Side-chain changes in an antibody Fv directed at a HigB family toxin

The surface covered by the binder lay across two neighbouring helices and several strands of the target, a bacterial HigB family toxin from a type II toxin-antitoxin system. It mixed charged side chains with aliphatic and aromatic ones. The structures and binding changes described here were predicted by a computational model, and none was observed experimentally.

Target sequence: MRIISNRALVEFAQTHPQAQSVLQGWRQVIEKNSFANWAQLKKTFNSVDKVADLAVFDVGGNKYRIIAYIRFEKQILYIKAVLTHSEYDKGAWKS

Starting antibody Fv: VH: EVKLVESGGGLVKPGGSLKLSCAASGFSVEGLDMSWIRQTPEKRLEWVATITGALIKTYYPDSVKGRFTISKDNARNTLYLQMSSLRSGDTALYYCTRESDRYYGPDVWGQGTTVTVSS VL: DVLMTQTPLSLPVSLGDQASISCRSSQSLVDVFGDQGLEWYLQKPGQSPKLLIYKGSDRASGVPDRFSGSGSGTDFTLKISRVEAEDLGVYYCFQGVQKPYTFGSGTKLEIK

Backbone model:
């Protein structure tokens, strides 16, 4: 599945060095696999939540959130936000 | 076909204002990083503005910060550059660009629209 | 700001020659994941720039294998093994790792 875009991961990792290996690992799993639908995605990412039309990934033991829109038919994942747990709880990403 | 088409360029006096538009087709501008890049008469390429897809942030180099505003309209699939306090140094061919999904630079360029700042 | 120094500014060649273009950055272009943040673009006469090389060495889709990128950190090279007429134009290196994003000054590849 393609990620649009890797820059969002890189820029978050620049300001959060402890997230580097977790984000790279998440990126590699997404890029190396195809996910036909939500059920297949959740099989690989057991803790992923669906909030409206968005996927919310819990990464790094609940430390970080990746908010994404997924076009399963195109095998494209659009990153909407990369957040700390605290930033996610504030809800600015919902707007 | 993925395409970007710029418009709104022209001749303007120093201190004037101009608004550029960029119509996108074959993809959605929503959620994507989009940029304006200009080419000077000396053929130098200069980054001018970026609007991010993630958390909708805007970034500018110091040379245009406070004078230029990048924006987008997701419903019209269109990118804008509002320019004010124009100077002779802003004379350039202005490209609308889409940032690569795999790496850092533009992967799609429009044909450009010419802005000439002259008294 | 990351300064991108490109040499030579003009490169006259005969068809079939090898061409080599240098780009040096004032700061390392290695990103936090270890990727090289250096791209090469070709602008043919009357056209918009087009991607040739990304990540310092990877060819974009449809780019012939006579184009090769090499280098790391601050020192990068674009080579054309056998110059063809369609290769003429201005070559730019680009970095998008650090804001402000910056281009090299360009290298004009032209026939002698």
């Amino acid at each position: 599945m393609r990620i649009i875009s890797n820059r969002a991961l890189v820029e978050f990792a620049q300001t959060h060095p402890q997230a580097q290996s977790v984000l790279q690992g998440w990126r590699q799993v997404i890029e190396k696999n195809s996910f036909a639908n939500w059920a297949q995605l959740k099989k690989t990412f057991n803790s992923v939540d669906k909030v409206a039309d968005l996927a919310v990934f819990d990464v790094g033991g609940n430390k970080y959130r990746i908010i994404a829109y997924i076009r399963f038919e195109k095998q494209i994942l659009y990153i909407k936000a990369v957040l700390t747990h605290s930033e996610y709880d504030k809800g600015a990403w919902k707007s | 076909e993925v395409k970007l088409v710029e418009s709104g360029g022209g001749l303007v006096k120093p201190g004037g204002s101009l608004k550029l538009s960029c119509a996108a087709s074959g993809f959605s501008v929503e959620g994507l990083d989009m940029s304006w890049i200009r080419q000077t008469p000396e053929k130098r390429l200069e980054w001018v503005a970026t609007i991010t897809g993630a958390l909708i942030k805007t970034y500018y180099p110091d040379s245009v910060k406070g004078r230029f505003t990048i924006s987008k309209d997701n419903a019209r699939n269109t990118l804008y550059l509002q320019m004010s306090s124009l100077r002779s140094g802003d004379t350039a061919l202005y490209y609308c660009t889409r940032e690569s999904d795999r790496y850092y630079g533009p992967d799609v360029w429009g044909q450009g629209t010419t802005v000439t700042v002259s008294s | 700001d990351v300064l991108m120094t490109q040499t030579p500014l003009s490169l006259p060649v005969s068809l079939g020659d090898q061409a080599s273009i240098s780009c040096r950055s004032s700061q390392s272009l290695v990103d936090v994941f270890g990727d090289q943040g250096l791209e090469w673009y070709l602008q043919k006469p009357g056209q918009s720039p087009k991607l040739l090389i990304y990540k310092g060495s990877d060819r974009a889709s449809g780019v012939p294998d006579r184009f090769s990128g090499s280098g790391s950190g601050t020192d990068f090279t674009l080579k054309i093994s056998r110059v063809e007429a369609e290769d003429l134009g201005v070559y730019y290196c680009f970095q998008g790792v650090q804001k402000p994003y910056t281009f090299g000054s360009g290298t004009k590849l032209e026939i002698k």

Residues are numbered sequentially along each chain, without an antibody numbering scheme, and binder residues are marked heavy-chain or light-chain. Each mutant was compared with the parent, meaning the best design up to that point.

Carrying glycine in place of heavy-chain Ser100 and tyrosine in place of light-chain Gly96, the first mutant was essentially unchanged in predicted binding. Heavy-chain position 100 made no steady contact in either form. The backbone hydrogen bond from light-chain Gly96 to target Arg7 was lost, and the tyrosine only grazed that residue. Heavy-chain Asp33 gained a salt bridge to the same arginine, perhaps in compensation. The starting design remained the parent.

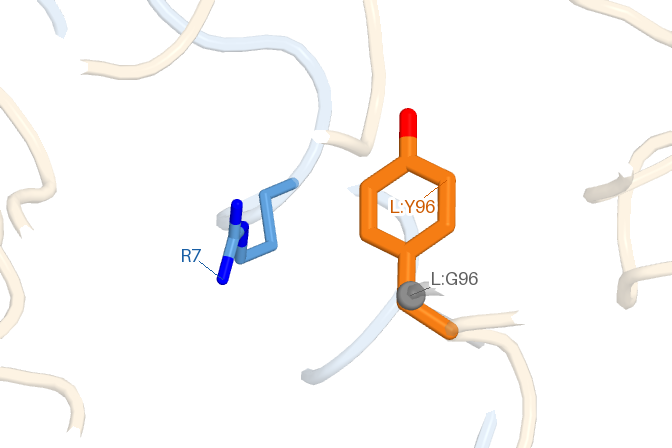
Tyrosine in place of light-chain Gly96 near target Arg7, with the old side chain gray, the new one orange and target residues blue. Throughout, dashed lines are the polar contacts of just the one model drawn; a bond that most other predictions lack is treated as absent in the text.

With aspartate in place of heavy-chain Glu99 and glutamate in place of heavy-chain Gly105, both in CDR-H3, the modelled hold on the target tightened. The shorter acid kept the salt bridge to target Arg7, while the new glutamate lay against target Arg2 and paired with its charge, where glycine had offered nothing. Heavy-chain Asp33 also engaged target Ser5 and Arg7, although the backbone hydrogen bonds to Arg7 from heavy-chain Tyr104 and light-chain Gly96 disappeared. Better charge pairing with the arginines plausibly explained the gain, but neither change could be credited alone. This mutant became the parent.

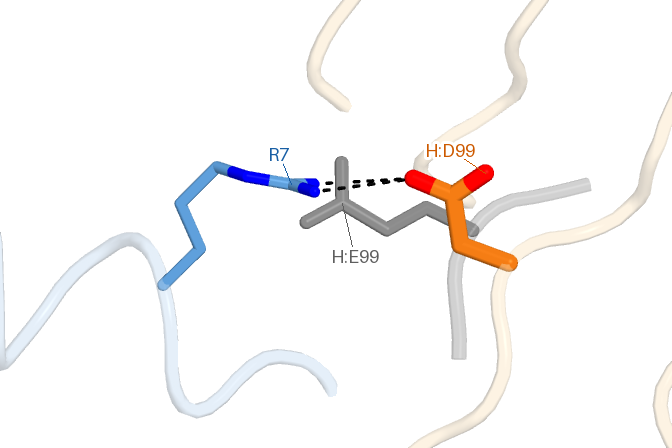
Aspartate in place of heavy-chain Glu99, beside target Arg7.

For the mutant with tyrosine in place of heavy-chain Ala54 and glutamine in place of light-chain Val97, predicted affinity declined sharply. The alanine, in CDR-H2, had rested against Ile79 and Lys80 of a target strand. Tyrosine reached only Lys80, and the adjacent heavy-chain Leu55 lost its backbone-to-backbone hydrogen bond with that lysine, suggesting that the ring held the loop away from the strand. Light-chain position 97 stayed peripheral. The parent was kept.

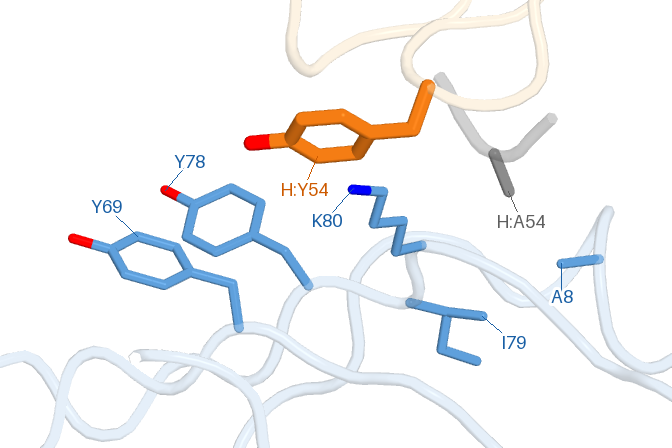
Tyrosine in place of heavy-chain Ala54, with target Tyr78, Ile79, Lys80 and nearby residues.

The next mutant, with serine in place of heavy-chain Asp99 and valine in place of light-chain Asp31, was predicted to bind far more weakly than the parent. Neutral serine gave up the salt bridge to target Arg7, and hydrogen bonds from heavy-chain Asp33 to target Ser5 and from heavy-chain Tyr59 to target Glu11 also vanished. The valine sat more closely against target Val10, but this hydrophobic contact apparently could not offset the polar losses. Both changes were dropped.

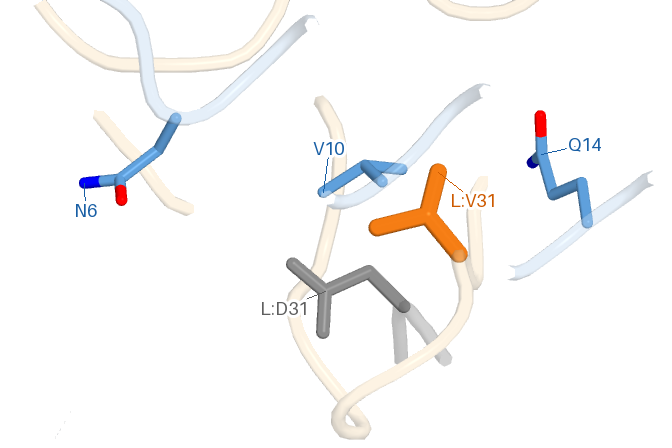
Valine in place of light-chain Asp31, with target Asn6, Val10 and Gln14.

In simulations of the complex, the mutant with phenylalanine in place of heavy-chain Tyr59 and glycine in place of heavy-chain Arg102 bound much less favorably. Phenylalanine still touched target Glu11 but lacked the hydroxyl to hydrogen-bond with it. Glycine abandoned the contact with target Asn6 and the salt bridge to target Glu31. Removing the arginine also removed a positive charge near target Arg27, but any relief seemed outweighed by the loss of partners for the two glutamates. The parent stood.

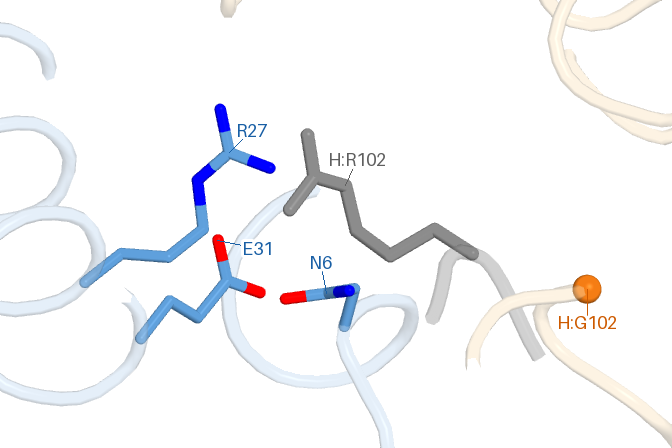
Glycine in place of heavy-chain Arg102, with target Asn6, Arg27 and Glu31.

Swapped into the parent, aspartate in place of heavy-chain Glu105 and tyrosine in place of light-chain Phe33 severely impaired predicted binding. The complex could not be modelled reliably, so any explanation rested on the old contacts. The phenylalanine, in CDR-L1, had lodged between the target helices, among Leu9, Val10, Ala13, Gln20, Leu23, Gln24 and Arg27. An added hydroxyl may have been hard to accommodate there, or the shorter acid may have fallen short of target Arg2. Neither change was retained.

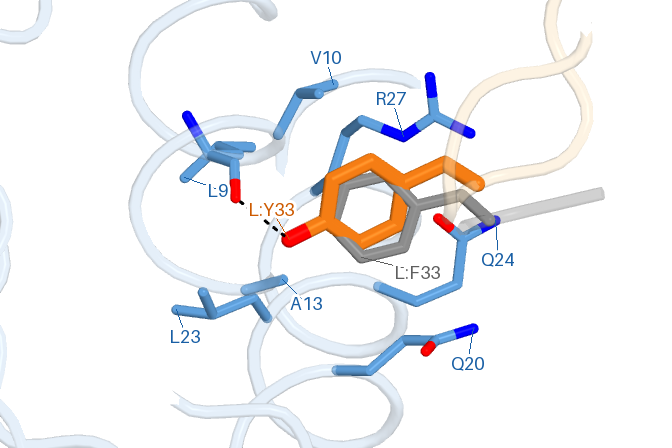
Tyrosine in place of light-chain Phe33, among target residues including Leu9, Val10, Leu23 and Arg27.

Carrying phenylalanine in place of heavy-chain Gly31 and valine in place of light-chain Gly37, the binder was improved in predicted binding. Heavy-chain Gly31, in CDR-H1, had only skimmed the target strands, whereas the new ring lay against target Tyr69, Tyr78 and Lys80. Aromatic rings and the aliphatic stem of a lysine are suitable neighbours for phenylalanine, making this the likelier source of the gain. The valine made no steady target contact, though an indirect contribution could not be excluded. Both changes passed into the new parent.

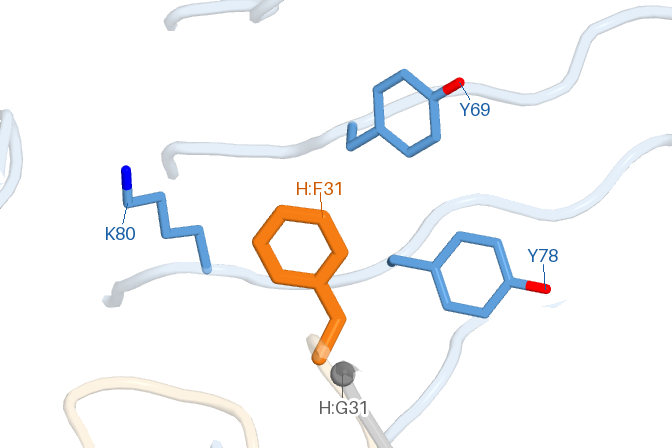
Phenylalanine in place of heavy-chain Gly31, with target Tyr69, Tyr78 and Lys80.

With tyrosine in place of heavy-chain Leu32 and glycine in place of heavy-chain Ile56, the computed hold on the target was about the same. Tyrosine covered target Ile4 and Tyr78 as leucine had, and heavy-chain position 56 stayed off the interface. Small gains, including heavy-chain Tyr104 meeting target Val10, came alongside the loss of contact between heavy-chain Phe31 and target Lys80. The parent was not replaced.

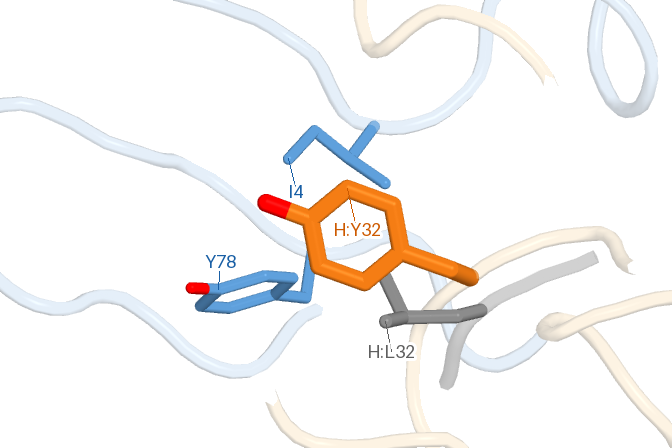
Tyrosine in place of heavy-chain Leu32, with target Ile4 and Tyr78.

For the mutant with valine in place of heavy-chain Asp33 and methionine in place of light-chain Phe33, predicted affinity fell steeply. No dependable binding arrangement emerged. Valine could supply neither the aspartate's hydrogen bond to target Ser5 nor its salt bridge to target Arg7, and flexible methionine might have filled the space between the helices less well than a flat ring. Either could have been responsible, and the mutant was set aside.

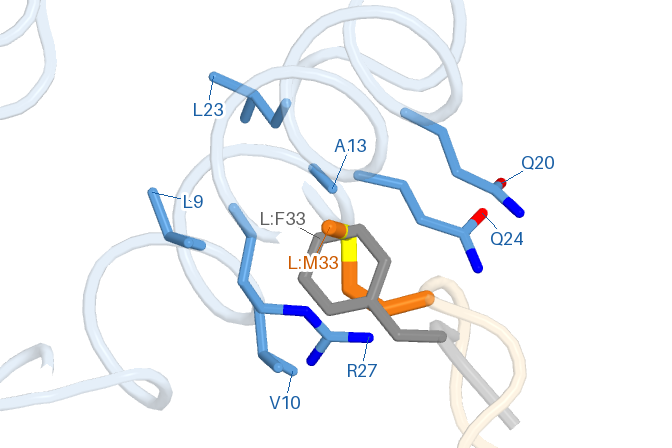
Methionine in place of light-chain Phe33, among target residues including Leu9, Ala13, Leu23 and Gln24.

A mutant with leucine in place of heavy-chain Tyr103 and isoleucine in place of light-chain Phe33 was expected to bind far more weakly than the parent, which was kept. Again, its position on the target was uncertain. Leucine had no hydroxyl to continue the tyrosine's hydrogen bond to target Glu31, and isoleucine was smaller and more branched than the ring it replaced. All three replacements of light-chain Phe33 had thus left the complex ill-defined, suggesting a need for phenylalanine itself, although each had come with a second change.

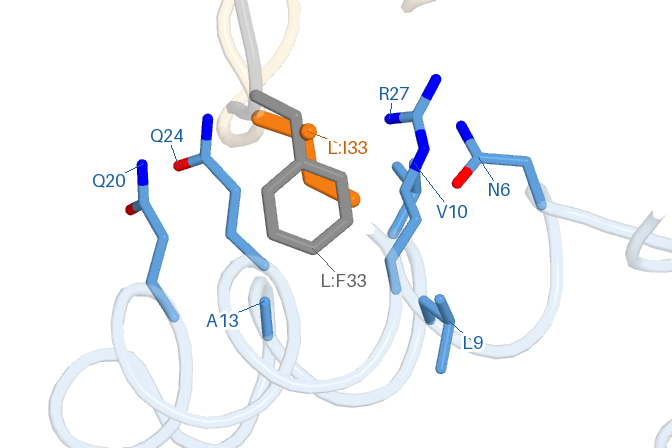
Isoleucine in place of light-chain Phe33, among target residues including Asn6, Leu9, Val10 and Arg27.

In the modelled complex, glutamate in place of heavy-chain Asp99 together with glycine in place of heavy-chain Tyr104 made binding much less favorable. The glutamate hydrogen-bonded to target Ser5 instead of pairing with Arg7, and heavy-chain Asp33 lost its hold on both. The tyrosine's contact with target Arg2 also went. Backbone hydrogen bonds to Arg7 returned, from the new glycine and light-chain Gly96, but seemed poor substitutes for salt bridges. Since this glutamate had paired with Arg7 in the starting design, its behaviour probably depended on the surrounding loop. The changes were discarded.

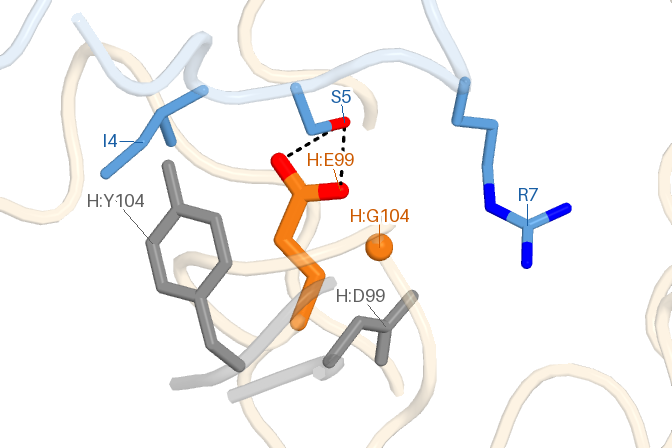
Glycine in place of heavy-chain Tyr104 and glutamate in place of heavy-chain Asp99 near target Ile4, Ser5 and Arg7, with the old binder laid onto the new pose.

Introduced into the parent, proline in place of heavy-chain Leu55 and aspartate in place of light-chain Lys99 greatly impaired predicted binding. Proline, which has no amide hydrogen and restricts the backbone, lost the main-chain hydrogen bond to target Lys80 and the contact with Ala81. Heavy-chain Ala54 slipped from target Ile79 as well. In CDR-L3, the charge reversal removed the salt bridge to target Glu11. With both sites disturbed, the loss could not be apportioned, and the parent was retained.

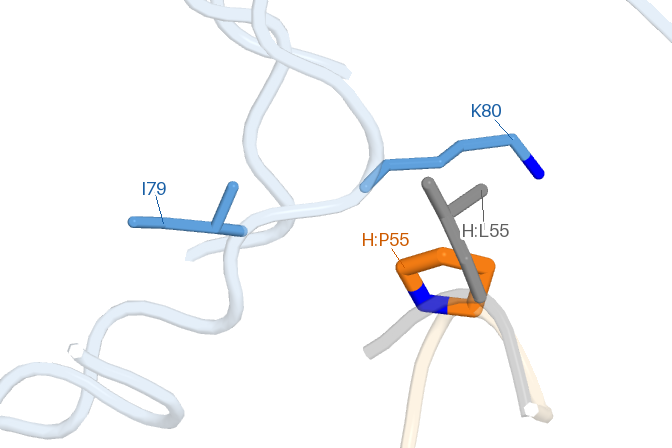
Proline in place of heavy-chain Leu55 near target Ile79 and Lys80, with the old binder laid onto the new pose.

Carrying leucine in place of heavy-chain Tyr103 and serine in place of light-chain Tyr101, the binder was heavily impaired in computed binding. The tyrosines had hydrogen-bonded to target Glu31 and Arg7, respectively, and neither replacement kept a steady contact. Leucine lacked a polar group, while serine had a hydroxyl but probably not the reach. Neither change was carried forward.

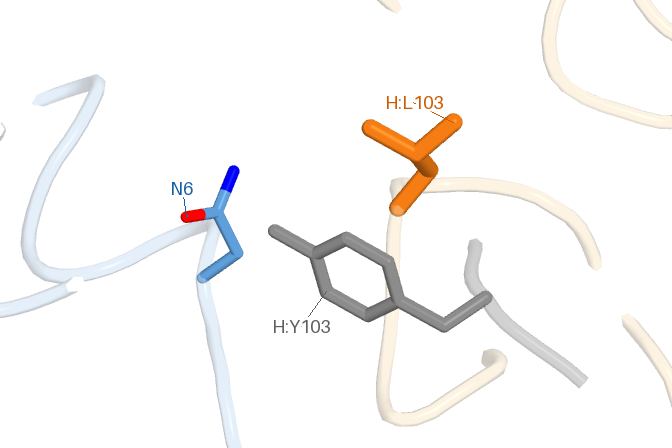
Leucine in place of heavy-chain Tyr103 near target Asn6, with the old binder laid onto the new pose.

With glycine in place of heavy-chain Tyr104 and aspartate in place of light-chain Lys99, the predicted hold loosened greatly. The glycine left target Arg2 and merely brushed Arg7. Target Glu11 lost both its salt bridge to the lysine and its contact with heavy-chain Tyr59. Each change had already appeared in a much weaker mutant, but never alone, so charge mismatch and added loop flexibility both remained possible causes. The parent was kept.

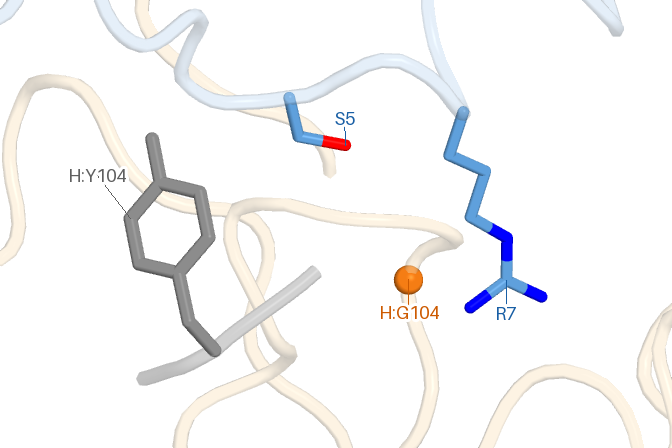
Glycine in place of heavy-chain Tyr104 near target Ser5 and Arg7, with the old binder laid onto the new pose.

For the mutant with tyrosine in place of heavy-chain Leu32 and proline in place of heavy-chain Tyr104, predicted affinity improved. The new tyrosine covered target Ile4 and Tyr78 and this time also hydrogen-bonded to Tyr78. Proline made no steady contact, but the neighbouring heavy-chain Tyr103 took over the contact with target Arg2 and gained a hydrogen bond to the backbone of target Ile3. Proline may have stiffened CDR-H3 in a useful shape, as glycine could not. The same tyrosine change had brought no gain with a different partner, so the benefit may have depended on the proline or on the combination. Both were adopted.

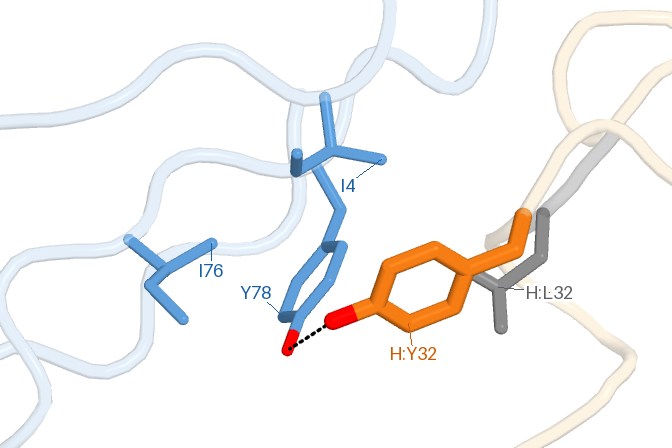
Tyrosine in place of heavy-chain Leu32, with target Ile4, Ile76 and Tyr78.

This mutant was the best design overall, with a confidently modelled interface and far better predicted binding than the start. It carried heavy-chain Phe31, Tyr32, Asp99, Pro104 and Glu105, together with light-chain Val37.

Final sequence: VH: EVKLVESGGGLVKPGGSLKLSCAASGFSVEFYDMSWIRQTPEKRLEWVATITGALIKTYYPDSVKGRFTISKDNARNTLYLQMSSLRSGDTALYYCTRDSDRYPEPDVWGQGTTVTVSS VL: DVLMTQTPLSLPVSLGDQASISCRSSQSLVDVFGDQVLEWYLQKPGQSPKLLIYKGSDRASGVPDRFSGSGSGTDFTLKISRVEAEDLGVYYCFQGVQKPYTFGSGTKLEIK

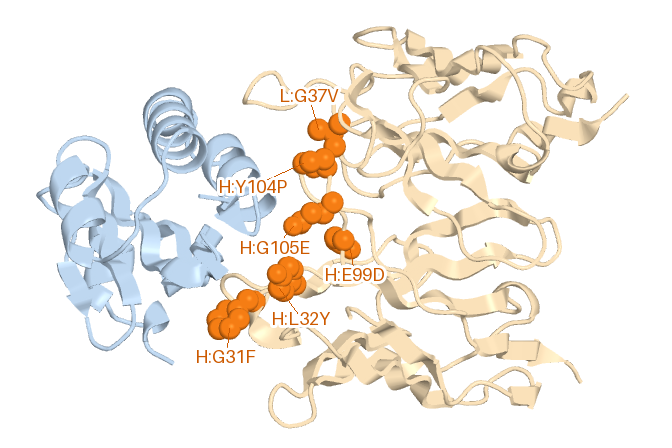
The whole final complex, with the target pale blue, the binder pale orange and the side chains that differ from the start as orange spheres.

Because changes were always paired, the preferences of single positions remained inferences. The predictions favored acids facing the target's arginines, with heavy-chain Asp33 and Asp99 at Arg7, supported by light-chain Tyr101, and heavy-chain Glu105 at Arg2. Each target glutamate was best met by a base and a tyrosine hydroxyl: light-chain Lys99 and heavy-chain Tyr59 at Glu11, and heavy-chain Arg102 and Tyr103 at Glu31. They also favored phenylalanine at light-chain position 33 between the helices, aromatic rings at heavy-chain positions 31 and 32 over target Tyr78, and proline at heavy-chain position 104. They weighed against bulk at heavy-chain position 54 and proline at 55, where CDR-H2 met the target strand, and against glycine at heavy-chain position 104, replacing light-chain Phe33, or stripping the target's charged residues of their partners.